The target is the replication-associated protein ORF2/G2P domain-containing protein from Solimonas fluminis, or possibly one domain of it.

Target sequence: MLRAWVDFLVDTDLPIFATLTFRRPVTQRTALRSFREMIDFTNRKLYGTRCWKKPNLLLRWAVVVERGVEGLLHVHALLDAPERDLVLATRHLERVWRKYQGIAQIGPVRSSERCVRYLCKTLPQDGQVELSRNLKKFPK

Starting minibinder sequence: SVEELLKMPEEEVEKELAKGANSSPLVQKFKIHSLFRRLKRAKGDPAKRKKIKKVIVLAVKADKNIPESDKEEILKKVKE

Folding the sequences together gives this model.
Amino acid sequence: MLRAWVDFLVDTDLPIFATLTFRRPVTQRTALRSFREMIDFTNRKLYGTRCWKKPNLLLRWAVVVERGVEGLLHVHALLDAPERDLVLATRHLERVWRKYQGIAQIGPVRSSERCVRYLCKTLPQDGQVELSRNLKKFPK
Amino acid sequence: SVEELLKMPEEEVEKELAKGANSSPLVQKFKIHSLFRRLKRAKGDPAKRKKIKKVIVLAVKADKNIPESDKEEILKKVKE
Repeated sequence: MLRAWVDFLVDTDLPIFATLTFRRPVTQRTALRSFREMIDFTNRKLYGTRCWKKPNLLLRWAVVVERGVEGLLHVHALLDAPERDLVLATRHLERVWRKYQGIAQIGPVRSSERCVRYLCKTLPQDGQVELSRNLKKFPK
Repeated sequence: SVEELLKMPEEEVEKELAKGANSSPLVQKFKIHSLFRRLKRAKGDPAKRKKIKKVIVLAVKADKNIPESDKEEILKKVKE
């Protein structure tokens, strides 16, 4: 199970890694909603309010919510944008999260295998990875 | 853009990379990542892979933010 997630995510070769925190305690549901709101805002900034009509341009992502040492939730994600938009997407993601939620450390993946293993190391066995709809081939 | 770099003669690639040498580390790191992604997608096309590898070498050499030990590791990956 864990190896299948690692192999899948390494193969997708997502170039952006994000570690996102909250200024306050939040539930897992709120953490995931906040992440998806950041994605929606960024898609709208990049491609306009009708970005849903251009699904091939939308951010692709895989996200894990994990519990930190102090019990506060952290969000880790791997993301992709069209090649020409990678820098701008990264900057919009940082700006939005920092404005509303907390610390955002978002930048290029140096080693896909290391970043994927880090993201997957924190997974419980129950598989709390959420994928964007435009990401192919989930382990079932 | 990485697509423009891959369409240029090698001499023009060096000049273009020199113009961007002071760009942010974020811009430079994504450029190198994108080149490796294109190299992977070019399996079965030796001429295209050769061009991409040359551009990677030039981009790594032009990047002022990569430590020398990391440059060596990256250049070893290009030979694979």

Every structure and outcome here comes from computational prediction, and nothing was measured in a lab.

The first step is Leu26Glu, in the binder's third helix, where the leucine rests against the target's Val87, Thr90 and Pro108. The mutation is predicted to impair binding severely, and no reliable bound arrangement emerges. Putting a charge on this largely nonpolar patch probably removes packing that the starting design depends on.

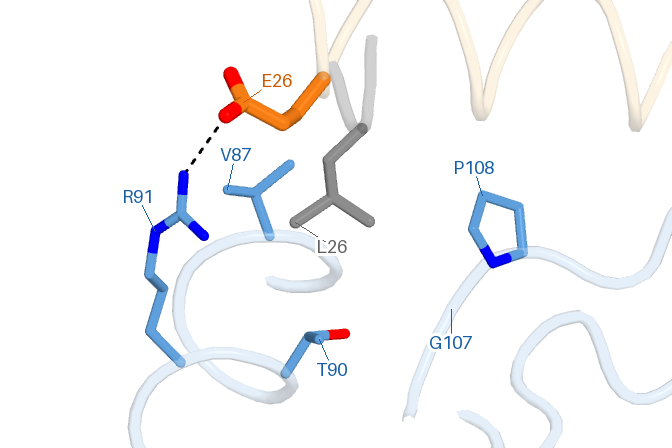
Leu26Glu beside the target's Val87, Thr90, Arg91 and Pro108, with the old side chain gray, the new one orange and target residues blue. Only one of the repeated predictions is pictured each time, with dashes for its possible hydrogen bonds; the description keeps to bonds found in a majority of the models.

Arg37Ile, in the same helix, replaces an arginine that forms a salt bridge with the target's Asp80, hydrogen-bonds to the backbone of its Asp13 and lies near its like-charged Arg60. This is predicted to destabilize the complex. Isoleucine merely leans on Asp13, and the binder's Ser34 and Arg38 lose the target's Glu83. New contacts elsewhere apparently cannot make up for the lost polar ones.

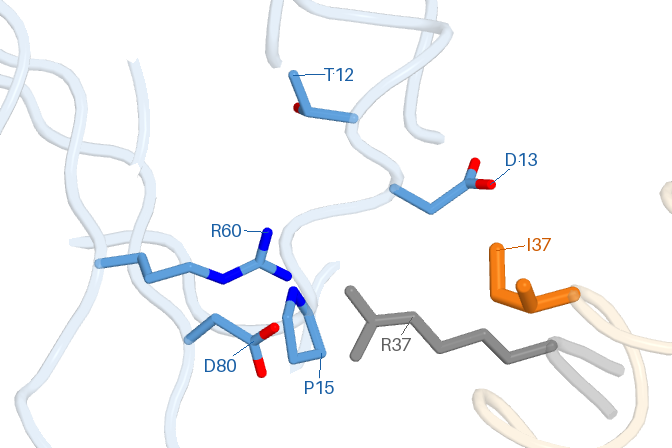
Arg37Ile with the target's Asp13, Arg60 and Asp80.

Val2Leu lengthens a side chain in the binder's first helix that only grazes the target's Glu83. Predicted binding is essentially unchanged, so the starting design remains the running best. Leucine does settle against Glu83, but a nonpolar contact with a charged residue probably offers little.

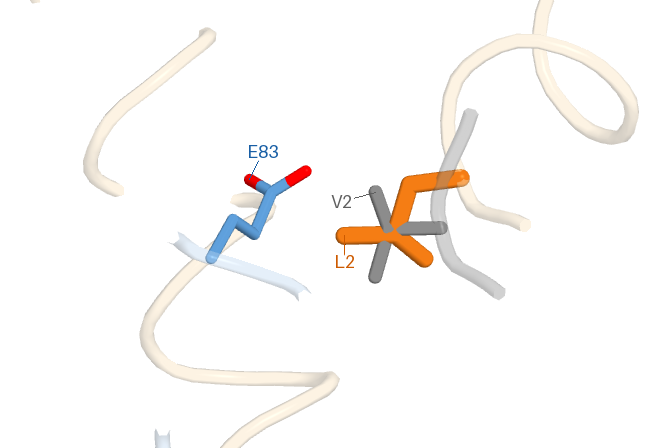
Val2Leu next to the target's Glu83.

The next step combines Val2Arg, Lys29Met, Phe30Val and Arg37Asn. On the target, Val2 skims Glu83, Lys29 lies against Pro108, Arg37 holds Asp80 and the Asp13 backbone, and Phe30 nestles among Pro15, Ile16, Leu86, Val87 and Pro108. The set is predicted to destabilize the complex greatly, leaving its geometry uncertain. Shrinking Phe30 could leave a hydrophobic gap and Asn37 cannot form a salt bridge, but the effects cannot be separated.

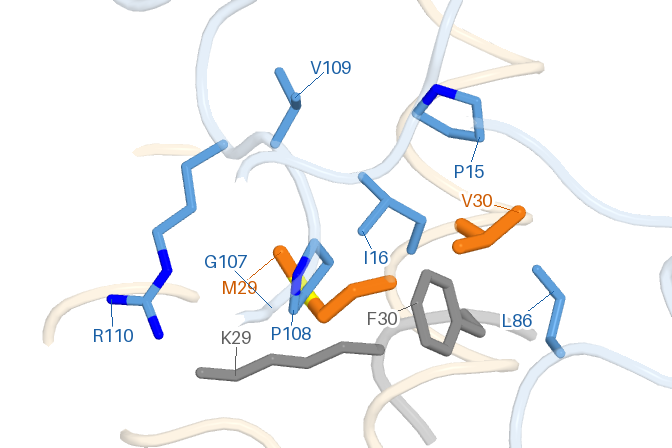
Phe30Val and Lys29Met with the target's Pro15, Ile16, Leu86 and Pro108.

Ser34Arg puts a long, positive side chain where a small serine sits against the target's Glu83. It is predicted to impair binding sharply, and the binder has no dependable placement. Although the charges are complementary, there may be too little room for arginine, especially with the binder's Arg38 already engaging that glutamate.

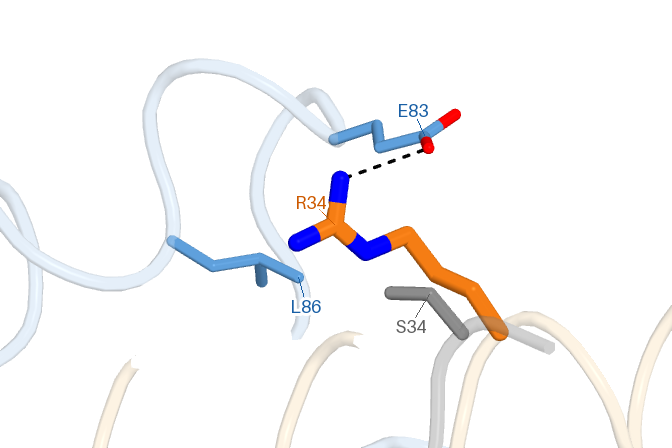
Ser34Arg near the target's Glu83 and Leu86.

Lys29Phe exchanges the lysine lying against the target's Pro108 for an aromatic residue. The mutation is predicted to improve binding, and this design becomes the running best. Phe29 contacts both Pro108 and Arg110 in the adjoining target loop. A flat ring likely suits the proline and the arginine's long side chain better than a flexible positive charge does. Nearby, the binder's His33 gains a hydrogen bond to the target's Asp13, while its Leu26 and Val27 ease off the target's Val87.

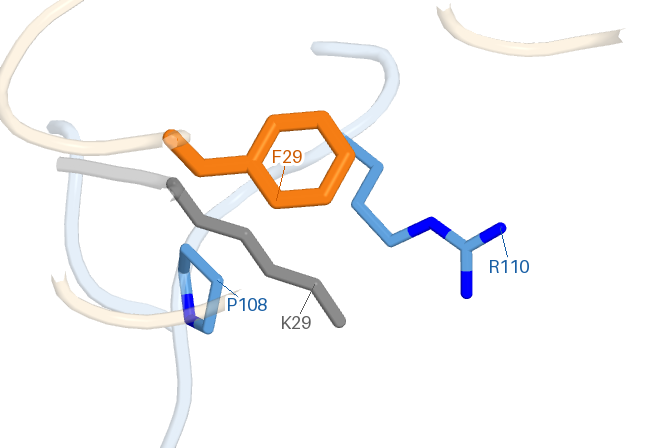
Lys29Phe with the target's Pro108 and Arg110.

Arg38Asn alters the third-helix residue that forms a salt bridge with the target's Glu83. The complex is predicted to be strongly destabilized. Asn38 makes no lasting contact with the target, presumably because it lacks both the reach and the charge. The binder's Val2 picks up contacts with Glu83, which appear to be a poor substitute.

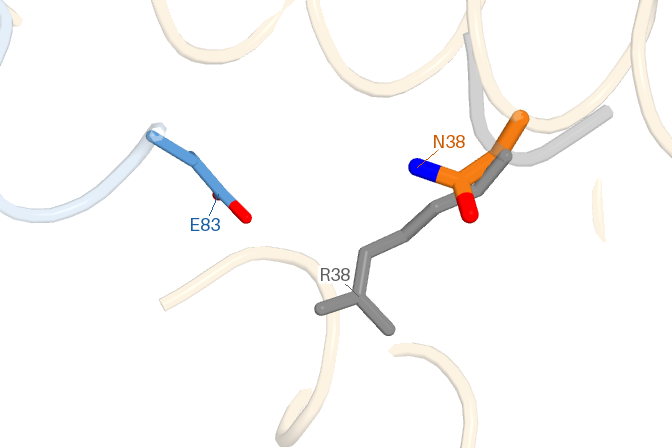
Arg38Asn and the target's Glu83.

Glu11Asp, Leu26Glu, His33Asn and Glu80Gln are then made together. The binder's Glu11, in its second helix, and Glu80, at its C-terminus, have no stable target contacts. Leu26 now touches the target's Thr90, Gly107 and Pro108, while His33 touches its Pro15 and hydrogen-bonds to its Asp13. The combination is predicted to stabilize the complex, and all four mutations pass into the running best.

Glu26 forms a salt bridge with the target's Arg91 while still touching Pro108, and Asn33 hydrogen-bonds to the backbone of the target's Val109. The mutated positions 11 and 80 stay clear of the interface. The binder's Lys40 gains the target's Asp11 and its Glu73 gains the target's Arg114, though its Arg37 loses a salt bridge to Asp13. No single mutation can take the credit. Leu26Glu was predicted to be very damaging on its own, so context matters: perhaps Phe29 and Asn33 now hold this region well enough for the glutamate to pair with Arg91.

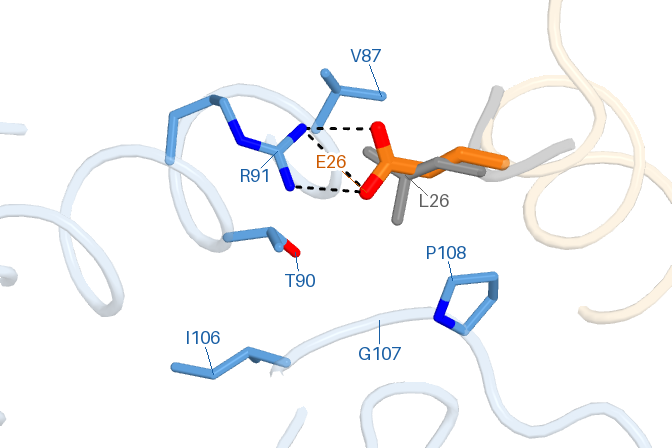
Leu26Glu with the target's Val87, Thr90, Arg91 and Pro108.

Phe30Trp, Asn33Tyr, Arg38His and Lys40His all fall along the third helix. On the target, Phe30 contacts Ile16, Leu86, Val87 and Pro108, Asn33 bonds to the Val109 backbone, Arg38 pairs with Glu83, and Lys40 pairs with Asp11 and Asp13. Together the mutations are predicted to impair binding drastically, with no trustworthy complex to inspect. The larger rings may crowd the interface, and mostly neutral histidines are weak partners for acidic residues.

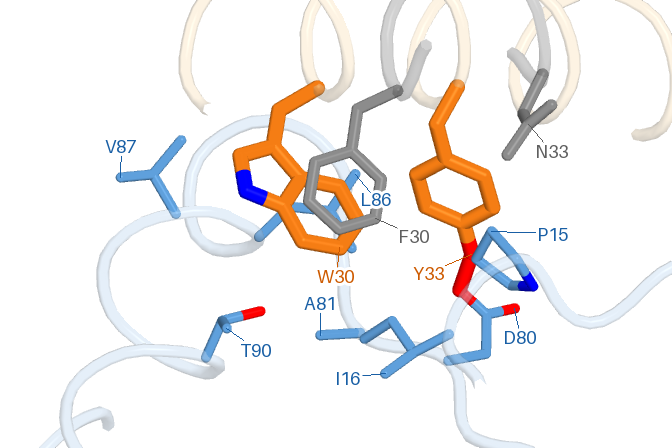
Phe30Trp and Asn33Tyr with the target's Pro15, Ile16, Asp80, Leu86 and Val87.

Arg38Tyr places an aromatic side chain at the salt bridge with the target's Glu83. This is predicted to destabilize the complex severely, and the binding mode becomes unclear. Tyrosine has length and can donate a hydrogen bond, but like asparagine it is uncharged, which suggests that the positive charge is what counts.

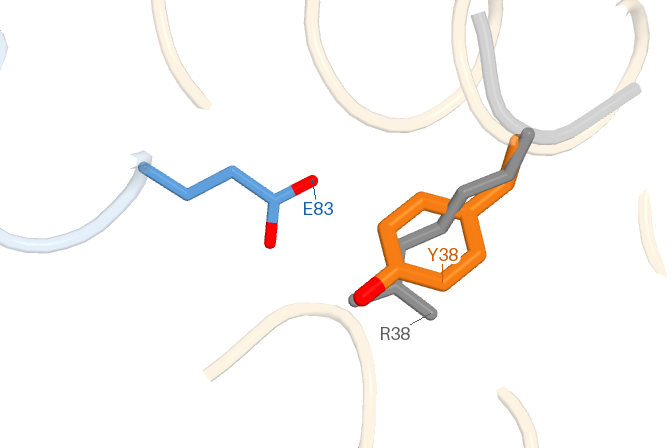
Arg38Tyr, overlaid on the earlier design's pose, beside the target's Glu83.

Phe29Leu swaps the ring lying on the target's Pro108 and Arg110 for a branched aliphatic group. The swap is predicted to impair binding. Leucine touches the same residues, but probably covers them less well than a broad aromatic face. The binder's Glu26 also ends up near the target's like-charged Glu94, which may add to the cost.

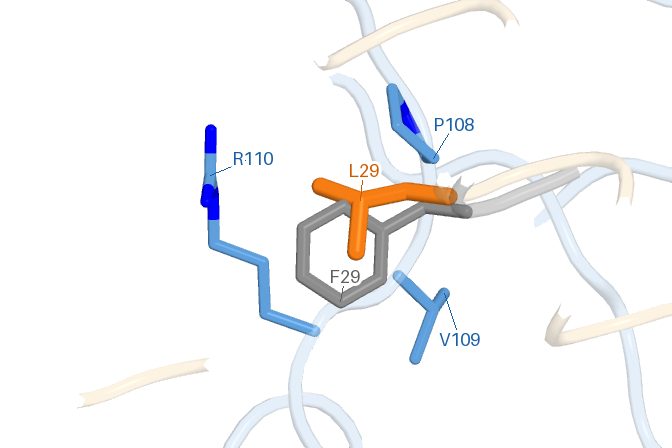
Phe29Leu with the target's Pro108, Val109 and Arg110.

The following step joins Glu26Trp, Phe29Leu, Ser34Tyr and Lys40Arg. On the target, Glu26 engages Arg91 and Pro108, Phe29 covers Pro108 and Arg110, Ser34 abuts Glu83, and Lys40 pairs with Asp11 and Asp13. The variant is predicted to be far less stable as a complex than the running best. Trp26 spreads across the target's Val87, Thr90, Arg91, Gly107 and Pro108, and Arg40 keeps the lysine's salt bridges. However, the ion pair with Arg91 is gone, Leu29 misses Arg110, and Arg38 loses Glu83, possibly displaced by Tyr34, which lies against that glutamate. Broader packing seems not to repay these losses.

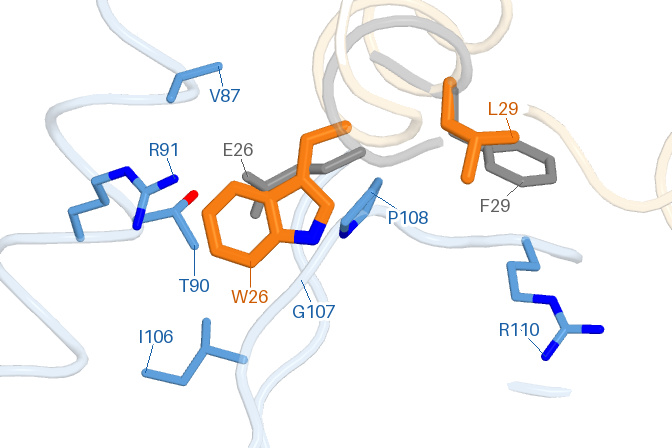
Glu26Trp and Phe29Leu with the target's Val87, Thr90, Arg91, Pro108 and Arg110.

Glu26Val, Arg38Gln, Lys40Phe and Arg41Ala come next. The first three replace the partners of the target's Arg91, Glu83 and Asp11/Asp13, respectively, while the binder's Arg41 has no persistent contact. They are predicted to impair binding heavily, and the binder finds no convincing position. Neutralizing salt bridges along the helix is the likely cause, and losing Arg38 could be enough by itself.

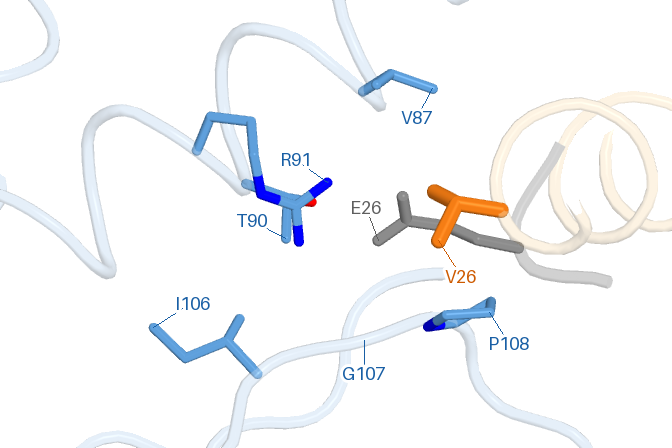
Glu26Val, overlaid on the earlier design's pose, with the target's Val87, Thr90, Arg91 and Pro108.

Phe29Tyr adds a hydroxyl to the ring that covers the target's Pro108 and Arg110. Predicted binding stays about level, and the running best keeps phenylalanine. Tyrosine makes the same contacts, supporting the idea that the ring matters and the hydroxyl adds little.

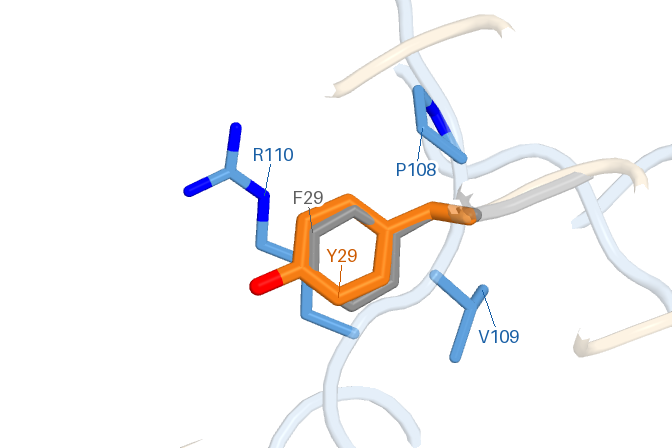
Phe29Tyr with the target's Pro108, Val109 and Arg110.

Glu26Asn, Phe29Asn, Phe30Thr and Asn33Pro alter neighboring turns of the third helix. These positions meet the target at Arg91, at Pro108 and Arg110, at the hydrophobic patch around Leu86, and at the Val109 backbone, respectively. The step is predicted to destabilize the complex profoundly, and no well-defined interface remains. Both aromatic rings give way to small polar groups and proline may distort the helix, so several causes are plausible.

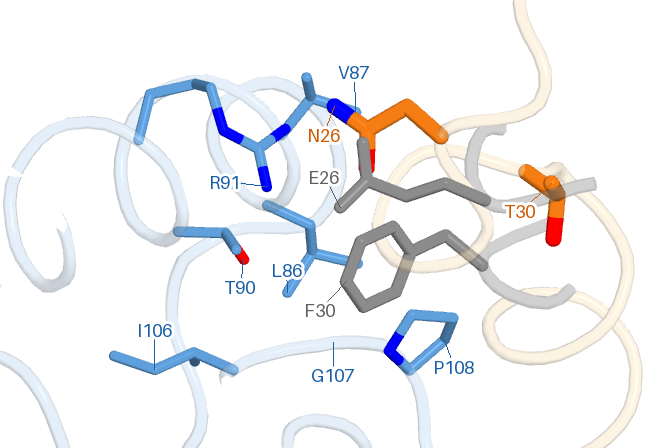
Phe30Thr and Glu26Asn, overlaid on the earlier design's pose, with the target's Leu86, Val87, Arg91 and Pro108.

Another step brings Pro25Val, Val27Ala, Arg38Glu and Lys40Glu. The binder's Pro25 has no regular contact and its Val27 only brushes the target's Val87, while Arg38 and Lys40 pair with the target's Glu83, Asp11 and Asp13. The group is predicted to impair binding greatly, with no credible docked structure. The charge reversals are the likeliest explanation, since they would set acids against acids.

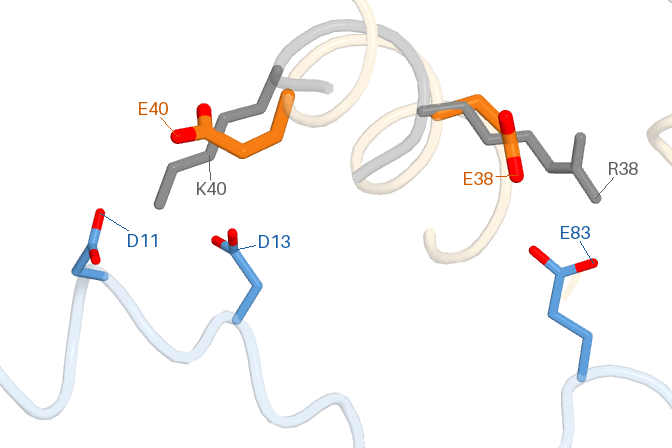
Lys40Glu and Arg38Glu, overlaid on the earlier design's pose, with the target's Asp11, Asp13 and Glu83.

Val2Phe, Pro25Ala, Phe29Tyr and Phe30Leu are applied together. Pro25 makes no steady contact, while on the target Val2 grazes Glu83, Phe29 covers Pro108 and Arg110, and Phe30 meets Ile16, Leu86, Val87 and Pro108. These mutations are predicted to destabilize the complex by a wide margin. Phe2 rests on Glu83, Ala25 stays clear and Tyr29 keeps the ring's contacts, but Leu30 no longer reaches Ile16. The salt bridges to the target's Arg91 and Arg114 also disappear. Since Phe29Tyr alone made little difference, an underfilled site at position 30 is a reasonable suspect, though it is not isolated.

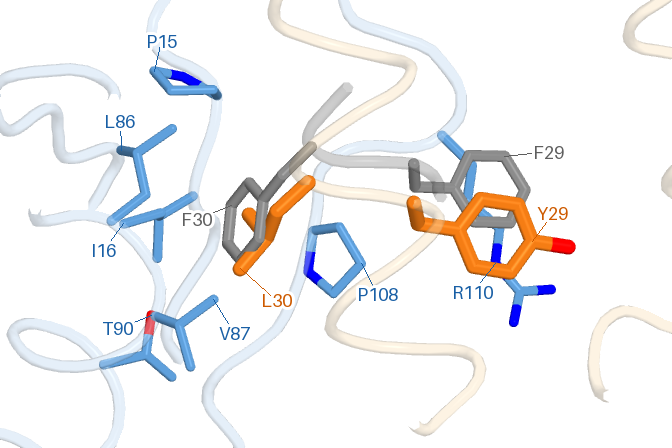
Phe30Leu and Phe29Tyr with the target's Ile16, Leu86, Val87, Pro108 and Arg110.

The best design overall carries Lys29Phe together with Glu11Asp, Leu26Glu, His33Asn and Glu80Gln. It is predicted to bind far better than the starting design, and its interface is modelled with confidence.

Final sequence: SVEELLKMPEDEVEKELAKGANSSPEVQFFKINSLFRRLKRAKGDPAKRKKIKKVIVLAVKADKNIPESDKEEILKKVKQ

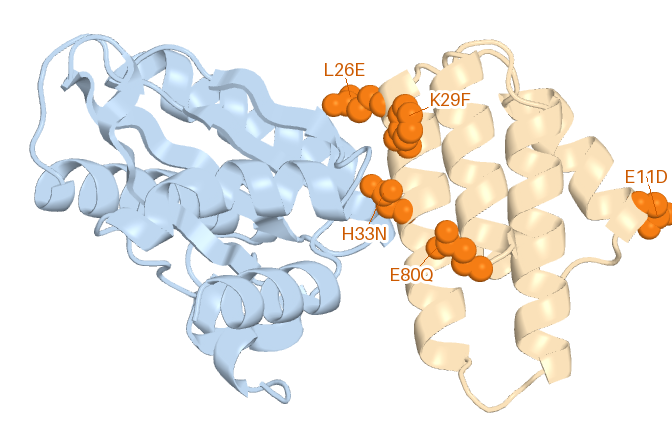
The whole final complex, with the target pale blue, the binder pale orange and side chains that differ from the start as orange spheres.

The predictions favor a binder whose third helix pairs an aromatic center with well-matched charges around it. Position 29 does best with phenylalanine or tyrosine over the target's Pro108 and Arg110. Phe30 sits among the target's Ile16, Leu86, Val87 and Pro108, and every variant replacing it fares much worse, although always alongside other mutations. The target's acidic residues call for positive partners: Arg38 for Glu83 most clearly, Arg37 for Asp80 and, on less direct evidence, Lys40 for Asp11 and Asp13. Glu26 opposite the target's Arg91 is favored only in the later context, which includes Phe29 and the bond from Asn33 to the target's Val109 backbone. From the binder's fifth helix, Asp70 and Glu73 add salt bridges to the target's Arg110 and Arg114, though neither is tested by mutation. The predictions argue against neutralizing or reversing the third helix's interface charges, giving up either aromatic ring, or putting a bulky residue in place of Ser34.